# Designing a nanobody against Gracilibacillus CheY

Target, the chemotaxis response regulator CheY: MKKTVIIADDSRFMRHWLKQTIEKHHYLVIAEASTGLESIKAYQQHKPDIIILDIIMPKSNGLDALKKIKGLDPCANVIMVSSLATHDNVTRALHHGAKDFIIKPHFHNLIQIMDNIFD

Starting nanobody, numbered sequentially: QVQLQESGGGLVQAGGSLRLSCAASAAGYSVKNMGWYRQAPGKERAAAAAATDLGLTLAADSVKGRFTISRDNAKNTVYLQMNSLKPEDTAVYYCAAEVEAEGLTEYWGQGTQVTVSS

Folding the sequences together gives this model.
């Protein structure tokens, strides 16, 4: 049975690339979001096994979305992604319960990180 | 103001090649991602290929191995080399650029027709 994934990133190119990459493995992307608010709504509606969440999105940042999603579902599996990773942003993401943090474009471990959630 | 200038479309026989180019005029802005979408008759616009400013490239499975995207960051220009063209590649090809300011804004070219005859 395929594990379900939501992708939240404001770049349509990045969402397409992530979907293509993820679905080559035993995962299914069931929804996409381009804002923090959309990501929270999509999470509530679909209850995915994983949400991949960009920090920088319009009208709210992904750290706020992470906090809201973990508040709604403490068991949520959130992987954070960013093109800008300061020590502070990484520390705050992990402090708020993200499973891991990936710096764009260094996605070589993405599938392993996702697999490890379920091992 | 961000504007995209596309060129290189046209009519070509199956098996042939075309090279599309798209230059973004985005003085004062960071152009993060550039790429090409295509829209075949009666279909939704779909991503064909893209390149980030950091070297990540994407190609749709239907064009992988036949289309090569390249990017000149200094000129904010992306190129799509299309080889071994098939009639099913017939579409309007749209350049798109994702430009960072206070968020990521998407800009589109006017589209260029690619027609592949059998």
């Amino acid at each position: 049975m395929k594990k379900t994934v939501i992708i939240a990133d404001d770049s349509r190119f990045m969402r397409h690339w992530l979907k293509q990459t993820i679905e080559k493995h035993h995962y299914l992307v069931i929804a996409e979001a381009s804002t923090g608010l959309e990501s929270i709504k999509a999470y509530q509606q679909h209850k995915p096994d994983i949400i991949i969440l960009d920090i920088i999105m319009p009208k709210s940042n992904g750290l706020d979305a992470l906090k809201k999603i973990k508040g709604l579902d403490p068991c949520a599996n959130v992987i954070m992604v960013s093109s800008l990773a300061t020590h502070d942003n990484v520390t705050r993401a992990l402090h708020h319960g993200a499973k891991d943090f990936i710096i764009k474009p260094h996605f070589h471990n993405l599938i392993q990180i996702m697999d490890n959630i379920f091992d | 103001q961000v504007q995209l200038q596309e060129s290189g479309g046209g009519l070509v026989q199956a098996g042939g090649s075309l090279r599309l180019s798209c230059a973004a005029s985005a003085a004062g802005y960071s152009v993060k991602n550039m790429g090409w979408y295509r829209q075949a008759p009666g279909k939704e616009r779909a991503a064909a290929a893209a390149a980030t400013d950091l070297g990540l490239t994407l190609a749709a499975d239907s064009v992988k191995g036949r289309f090569t995207i390249s990017r000149d960051n200094a000129k904010n220009t992306v190129y799509l080399q299309m080889n071994s063209l098939k009639p099913e590649d017939t579409a309007v090809y749209y350049c798109a650029a994702e430009v960072e300011a206070e968020g990521l804004t998407e800009y589109w070219g006017q589209g260029t027709q690619v027609t592949v005859s059998s």

All structures here are computed, and every verdict on binding is a prediction drawn from them, not a measurement.

## G35I and E106G

Is the nanobody a worse binder after G35I and E106G than the reference, the best design so far?

Prediction: Yes, it binds far worse, so the starting design stays. In the binder, G35 grazes target F13 and E106 forms a salt bridge with target R12. The variant has no reliable pose, but glycine cannot keep that bridge, and isoleucine may crowd F13.

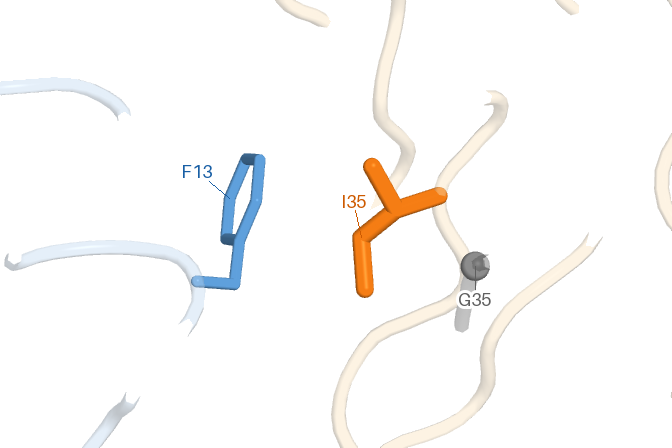
G35I beside target F13, with the old side chain gray, the new one orange and target residues blue. Only one of the repeated predictions is pictured each time, with dashes for its possible hydrogen bonds; the discussion ignores those that don't recur across predictions.

## N33I and G35W

Tighter or looser binding after N33I and G35W?

Prediction: Much looser, and both are dropped. In CDR1, N33 hydrogen-bonds to target S11 and lies against F13. No dependable complex emerges. Isoleucine cannot make that bond, and tryptophan may be too large for the space beside F13.

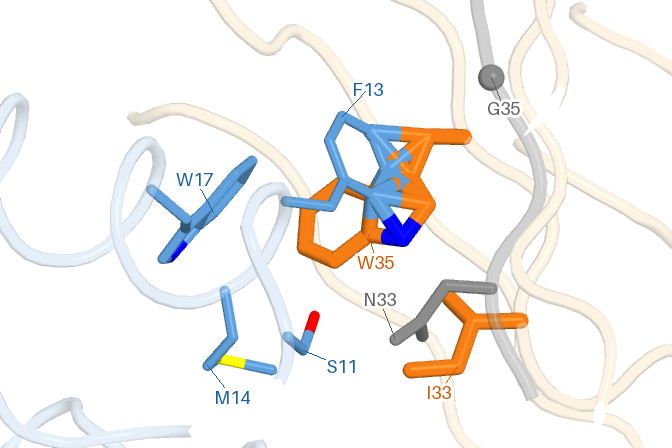
G35W and N33I near target S11, F13, M14 and W17.

## L58F and E98N

Would one expect the L58F, E98N variant to bind less well than the reference?

Prediction: Yes, far weaker binding is expected, so neither is kept. Binder L58 rests on target W17, while E98 hydrogen-bonds to target S11 and the backbone of R12 and F13. The new pose is uncertain, though a shorter, neutral asparagine probably cannot maintain that network.

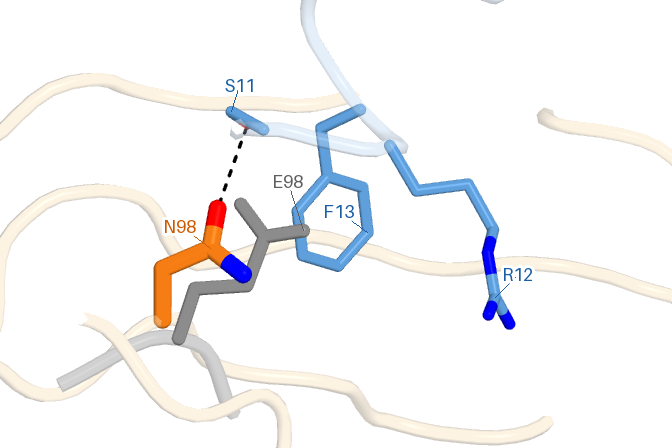
E98N beside target S11, R12 and F13.

## L54R and L56R

Do L54R and L56R make the nanobody a weaker binder?

Prediction: Yes, weaker, and the reference stands. Both CDR2 leucines touch target P105, and L56 also meets M14. The arginines yield no trustworthy pose. Positive charge plausibly suits this greasy patch poorly, especially with target K104 nearby.

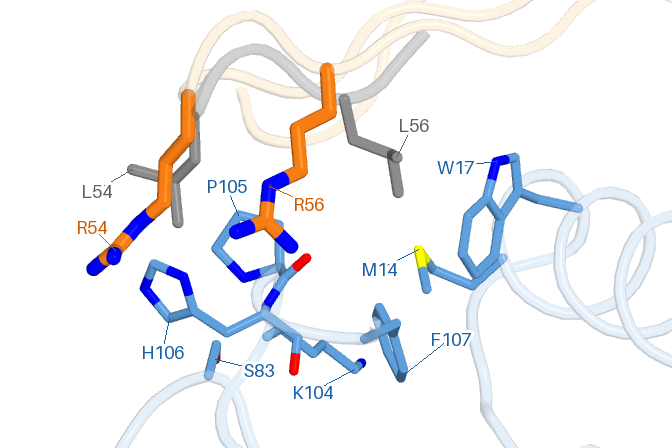
L56R and L54R laid onto the earlier pose, near target M14, K104 and P105.

## L56M and L104N

Do L56M and L104N impair binding?

Prediction: Yes, binding is impaired, and both are discarded. Binder L56 covers target M14 and P105, and L104 in CDR3 lies against target D10 and S11. With no settled pose for the variant, the loss cannot be traced to either substitution.

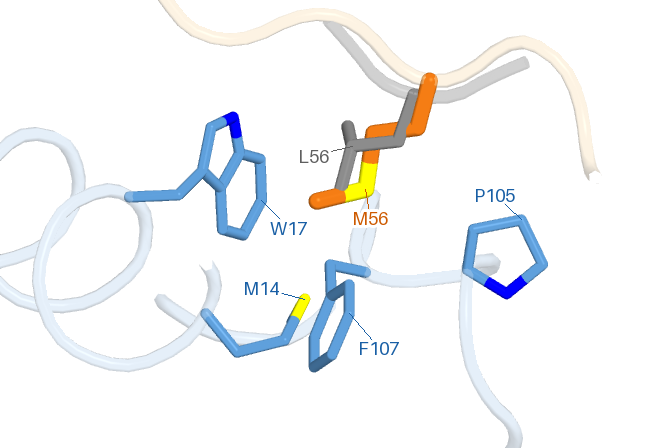
L56M laid onto the earlier pose, near target M14 and P105.

## T52W and L56F

If T52W and L56F were made, would binding suffer?

Prediction: No, it would improve greatly, and this becomes the reference. Binder T52 has no lasting contact, whereas W52 reaches target F13 and M14. F56 keeps the leucine's contacts and adds target K104. Several other contacts with F13 shift, but the two rings probably bury more nonpolar surface overall.

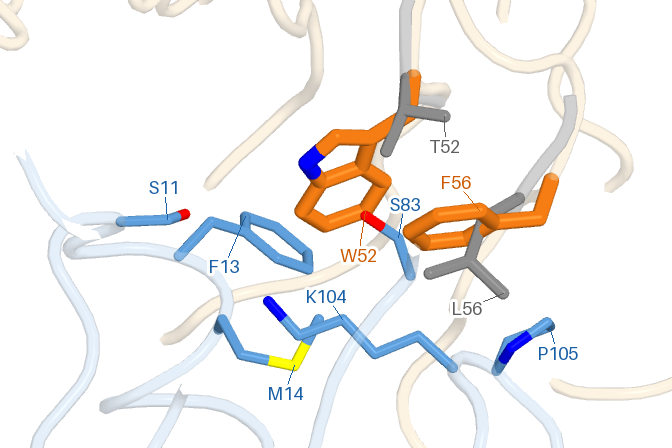
L56F and T52W near target F13, M14, K104 and P105, with the old binder laid onto the new pose.

## W52M, L54E and E106D

Is the nanobody a worse binder after W52M, L54E and E106D?

Prediction: No, it binds better, and all three carry forward. Binder L54 only brushes target S83, but E54 sits against it and hydrogen-bonds to it. M52 retains target F13 while giving up M14, and D106 preserves the salt bridge to target R12. The new hydrogen bond may help, though its effect is not isolated.

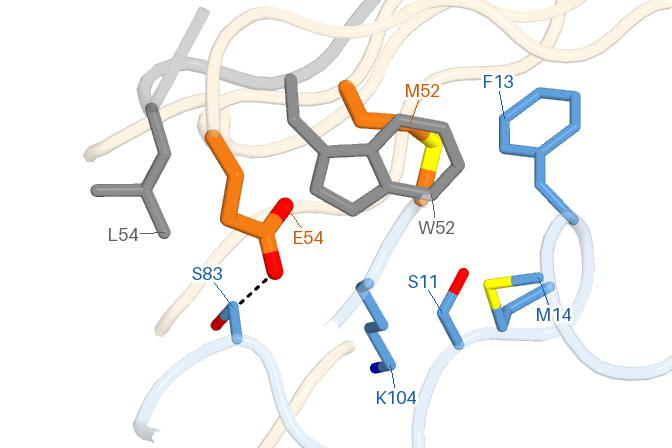
W52M and L54E near target F13, M14 and S83.

## A50V and L58I

Tighter or looser binding after A50V and L58I?

Prediction: Much looser, so the reference holds. Binder L58 touches target F13, M14 and W17, while I58 keeps only W17. V50 still meets F13, but binder M52 no longer does. Branching close to the backbone may fit poorly at one or both positions.

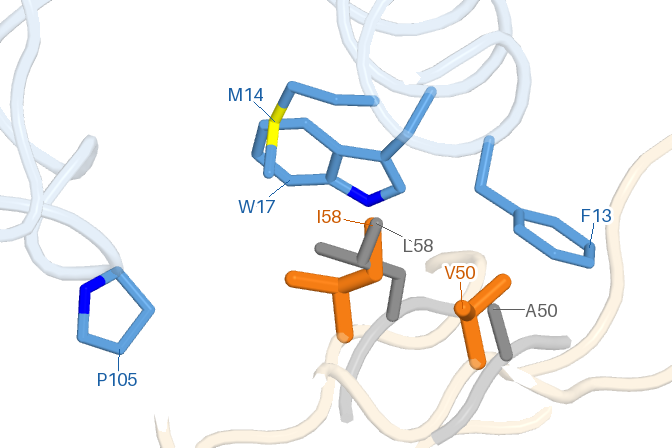
L58I and A50V near target F13, M14 and W17.

## G35P and L58M

Would one expect the G35P, L58M variant to bind less well than the reference?

Prediction: No, better binding is expected, and this is the new reference. Compact P35 presses on target F13, which glycine only skims. M58 keeps the leucine's three partners and adds target P105 and F107, presumably helped by its flexible chain. Binder Y37 and R45 gain hydrogen bonds to target F13 and H16, while N33, M52 and A96 leave F13.

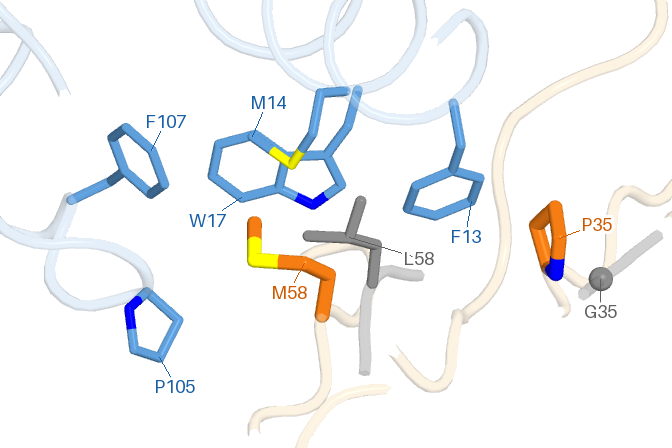
L58M and G35P near target F13, M14, W17, P105 and F107.

## E98D and L104A

Do E98D and L104A make the nanobody a weaker binder?

Prediction: Yes, far weaker, and neither is kept. Binder D98 loses all the glutamate's hydrogen bonds to target S11, R12 and F13. The charge is unchanged, so reach seems to matter. A104 trades contact with target D10 and S11 for a backbone hydrogen bond to R12, and binder D61 loses its salt bridge to target K24.

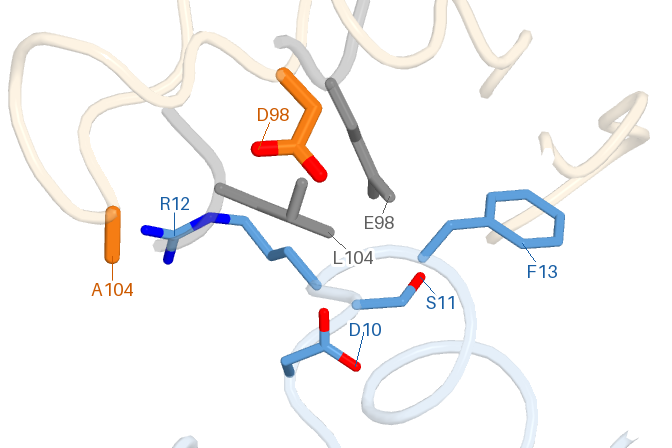
E98D and L104A near target D10, S11, R12 and F13.

## E54S, F56G and G103E

Do E54S, F56G and G103E impair binding?

Prediction: Yes, binding is impaired, and the reference remains. Binder F56 spans target S83, K104 and P105, whereas glycine scarcely reaches P105. S54 lets go of S83, and E103 finds no steady partner where G103 grazes target P58. The stripped CDR2 surface is the likely cost.

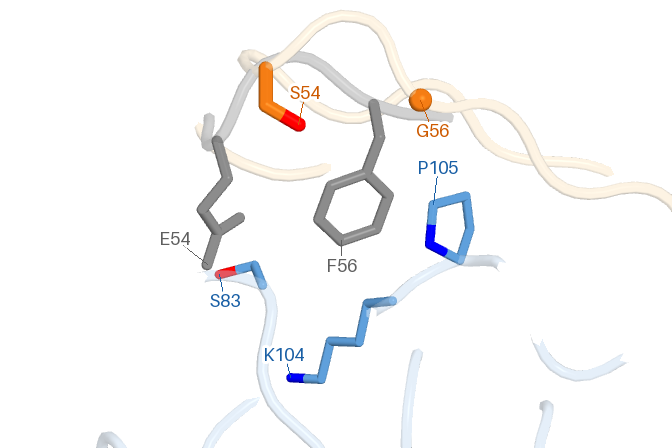
F56G and E54S near target S83, K104 and P105.

## M52T, E54L and M58L

If M52T, E54L and M58L were made, would binding suffer?

Prediction: Yes, it would, so these reversions are dropped. Binder L58 touches the same five target residues as M58, so methionine is not essential for that reach. T52 loses target M14 and L54 loses target S83, which may account for the decline.

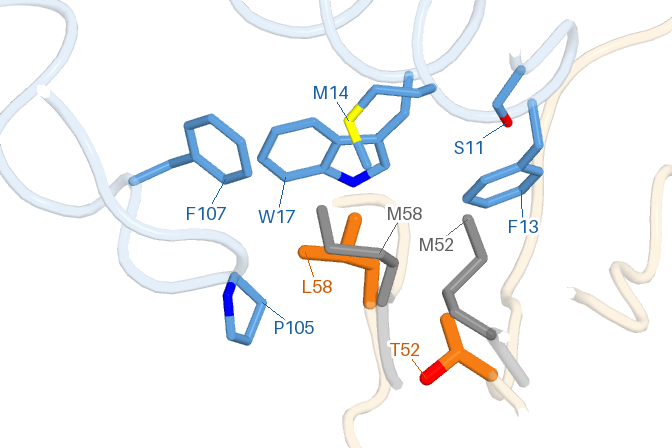
M58L and M52T near target F13, M14, W17, P105 and F107.

## M52T, E54L and F56S

Is the nanobody a worse binder after M52T, E54L and F56S?

Prediction: Yes, it binds worse, and the reference is unchanged. Binder T52 again loses target M14, L54 hardly meets S83, and S56 keeps only P105 of the ring's three partners. Two weaker variants now share T52 and L54, hinting that at least one of M52 and E54 matters.

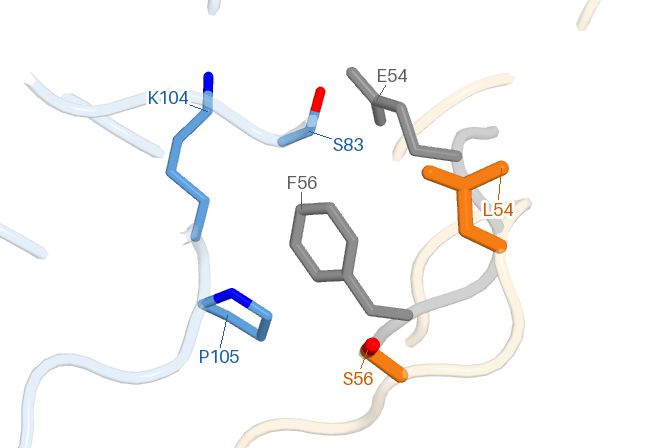
F56S and E54L near target S83, K104 and P105.

## A50Y and E98K

Tighter or looser binding after A50Y and E98K?

Prediction: Much looser, and both are set aside. No convincing pose is found. Binder A50 sits against target F13, where tyrosine may not fit. Lysine cannot accept the hydrogen bonds that E98 takes from the target backbone, and it brings positive charge near target R12.

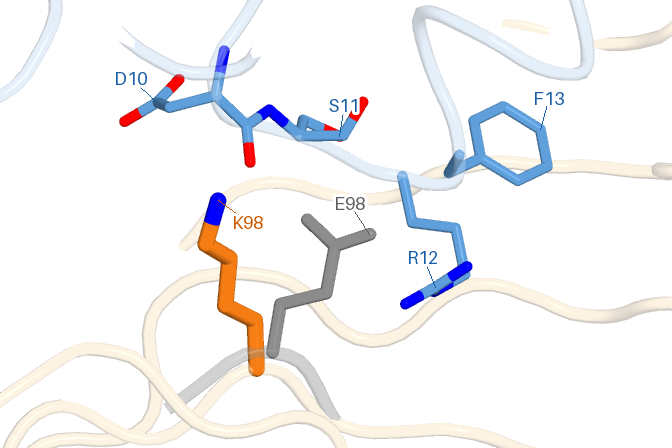
E98K laid onto the earlier pose, near target S11, R12 and F13.

## N33F and E102Y

Would one expect the N33F, E102Y variant to bind less well than the reference?

Prediction: Yes, much weaker binding is expected, so the reference stays. Binder Y102 gives up the glutamate's salt bridge to target K59 and gains nothing. F33, like N33, only skims target S11, and binder E98 stops packing against S11. The lost bridge probably contributes, but may not explain so large a drop.

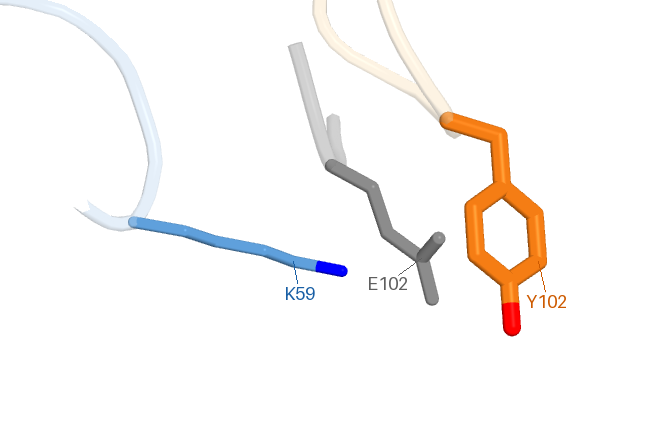
E102Y beside target K59.

## F56L, M58N and A59Y

Do F56L, M58N and A59Y make the nanobody a weaker binder?

Prediction: Yes, far weaker, and none is retained. Binder L56 holds only target P105, and N58 loses target M14, P105 and F107. Y59 lacks the alanine's backbone hydrogen bond to target W17, and binder Y37 and R45 lose hydrogen bonds too. A polar asparagine seems ill suited to this hydrophobic cluster.

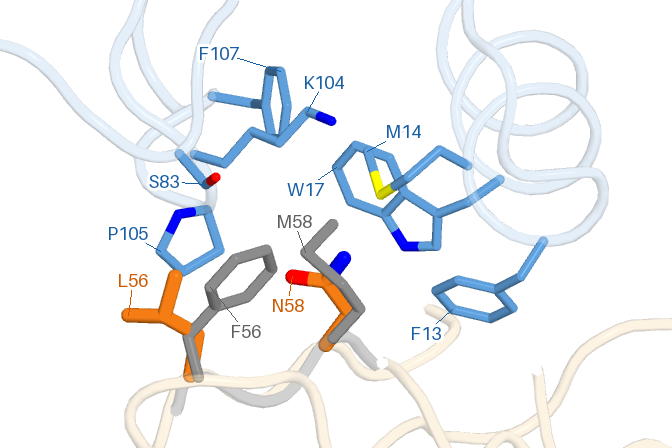
M58N and F56L near target F13, M14, W17, P105 and F107.

## E98Y, G103Q and D106S

Do E98Y, G103Q and D106S impair binding?

Prediction: Yes, severely, and the reference is kept. The variant has no reliable pose. It removes binder E98, bonded to target S11, R12 and F13, along with D106, paired with R12. Losing both acids probably matters more than replacing G103, which just brushes target P58.

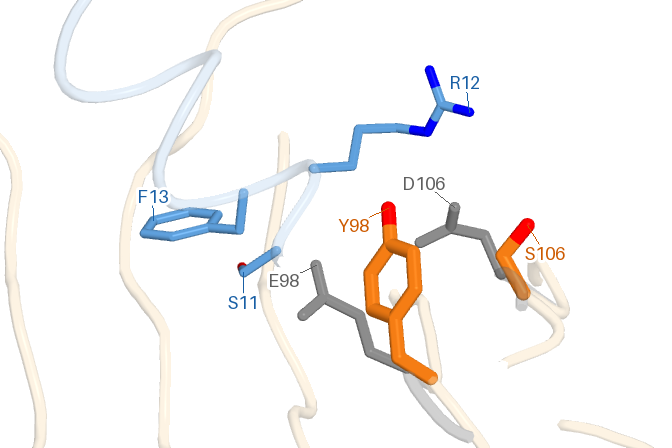
E98Y and D106S laid onto the earlier pose, near target S11, R12 and F13.

## F56Y and D106W

If F56Y and D106W were made, would binding suffer?

Prediction: Yes, it would, so both are dropped. Binder Y56 keeps the phenylalanine's contacts and adds target M14. W106 lies against target R12 and F13 but cannot form the salt bridge, and framework contacts around target H16 rearrange. The added packing apparently fails to offset these changes.

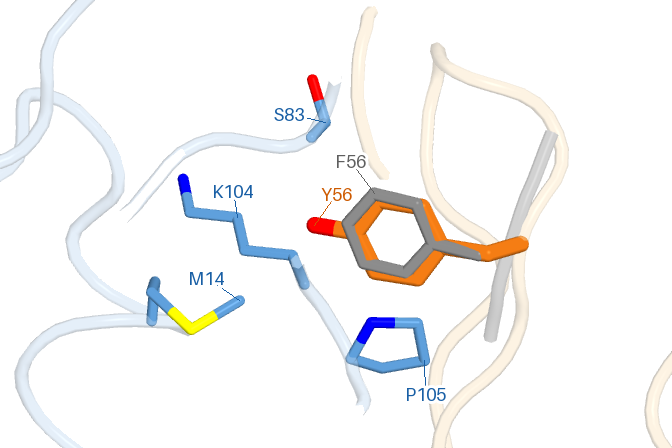
F56Y near target M14, S83, K104 and P105.

## A50L and M52Y

Is the nanobody a worse binder after A50L and M52Y?

Prediction: Yes, it binds far worse, and neither is kept. Binder L50 still touches target F13, but M58 no longer does. Y52 merely grazes target M14 and K104, where methionine rests on M14. Since tryptophan is accommodated at 52 earlier, crowding at 50 is the likelier cause.

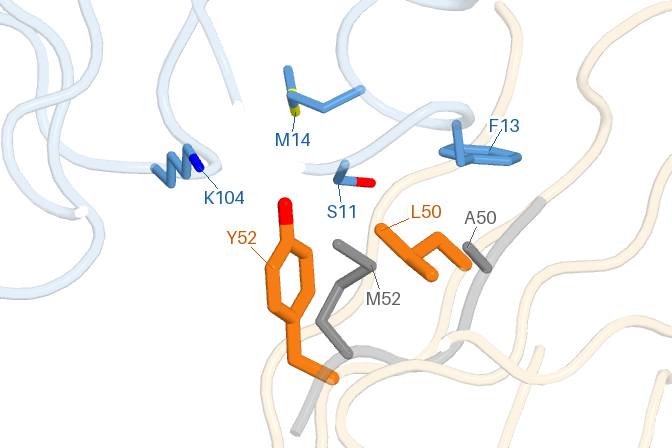
M52Y and A50L near target F13, M14 and K104.

## What this target wants from a binder

The best design is the reference set by G35P and L58M: QVQLQESGGGLVQAGGSLRLSCAASAAGYSVKNMPWYRQAPGKERAAAAAAMDEGFTMAADSVKGRFTISRDNAKNTVYLQMNSLKPEDTAVYYCAAEVEAEGLTDYWGQGTQVTVSS

It differs from the start by G35P, T52M, L54E, L56F, L58M and E106D, and is predicted to bind far better, with a confidently modelled interface.

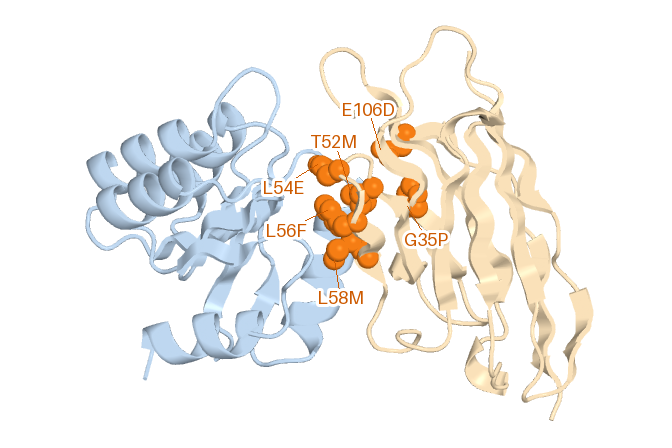
The final complex, with the target pale blue, the binder pale orange and side chains that differ from the start as orange spheres.

The predictions favor a close, largely nonpolar fit around target F13, M14, W17 and P105. On the binder, that means compact P35 and A50, framework Y37 and A47, and flexible hydrophobic side chains such as methionine at 52 and 58. An aromatic ring at 56 covers target K104 and P105, with E54 alongside it against target S83.

Around this core they favor acids. Binder E98 has the reach to bond with target S11 and the backbone of R12 and F13, and every variant replacing it is predicted to bind far worse. Binder D106, E102 and D61 pair with target R12, K59 and K24, respectively.

They disfavor bulky residues at 35, anything tried that is larger than alanine at 50, small or positive residues at 56, a polar residue at 58, and loss of the CDR3 acids. Because every variant combines substitutions, these preferences remain inferences.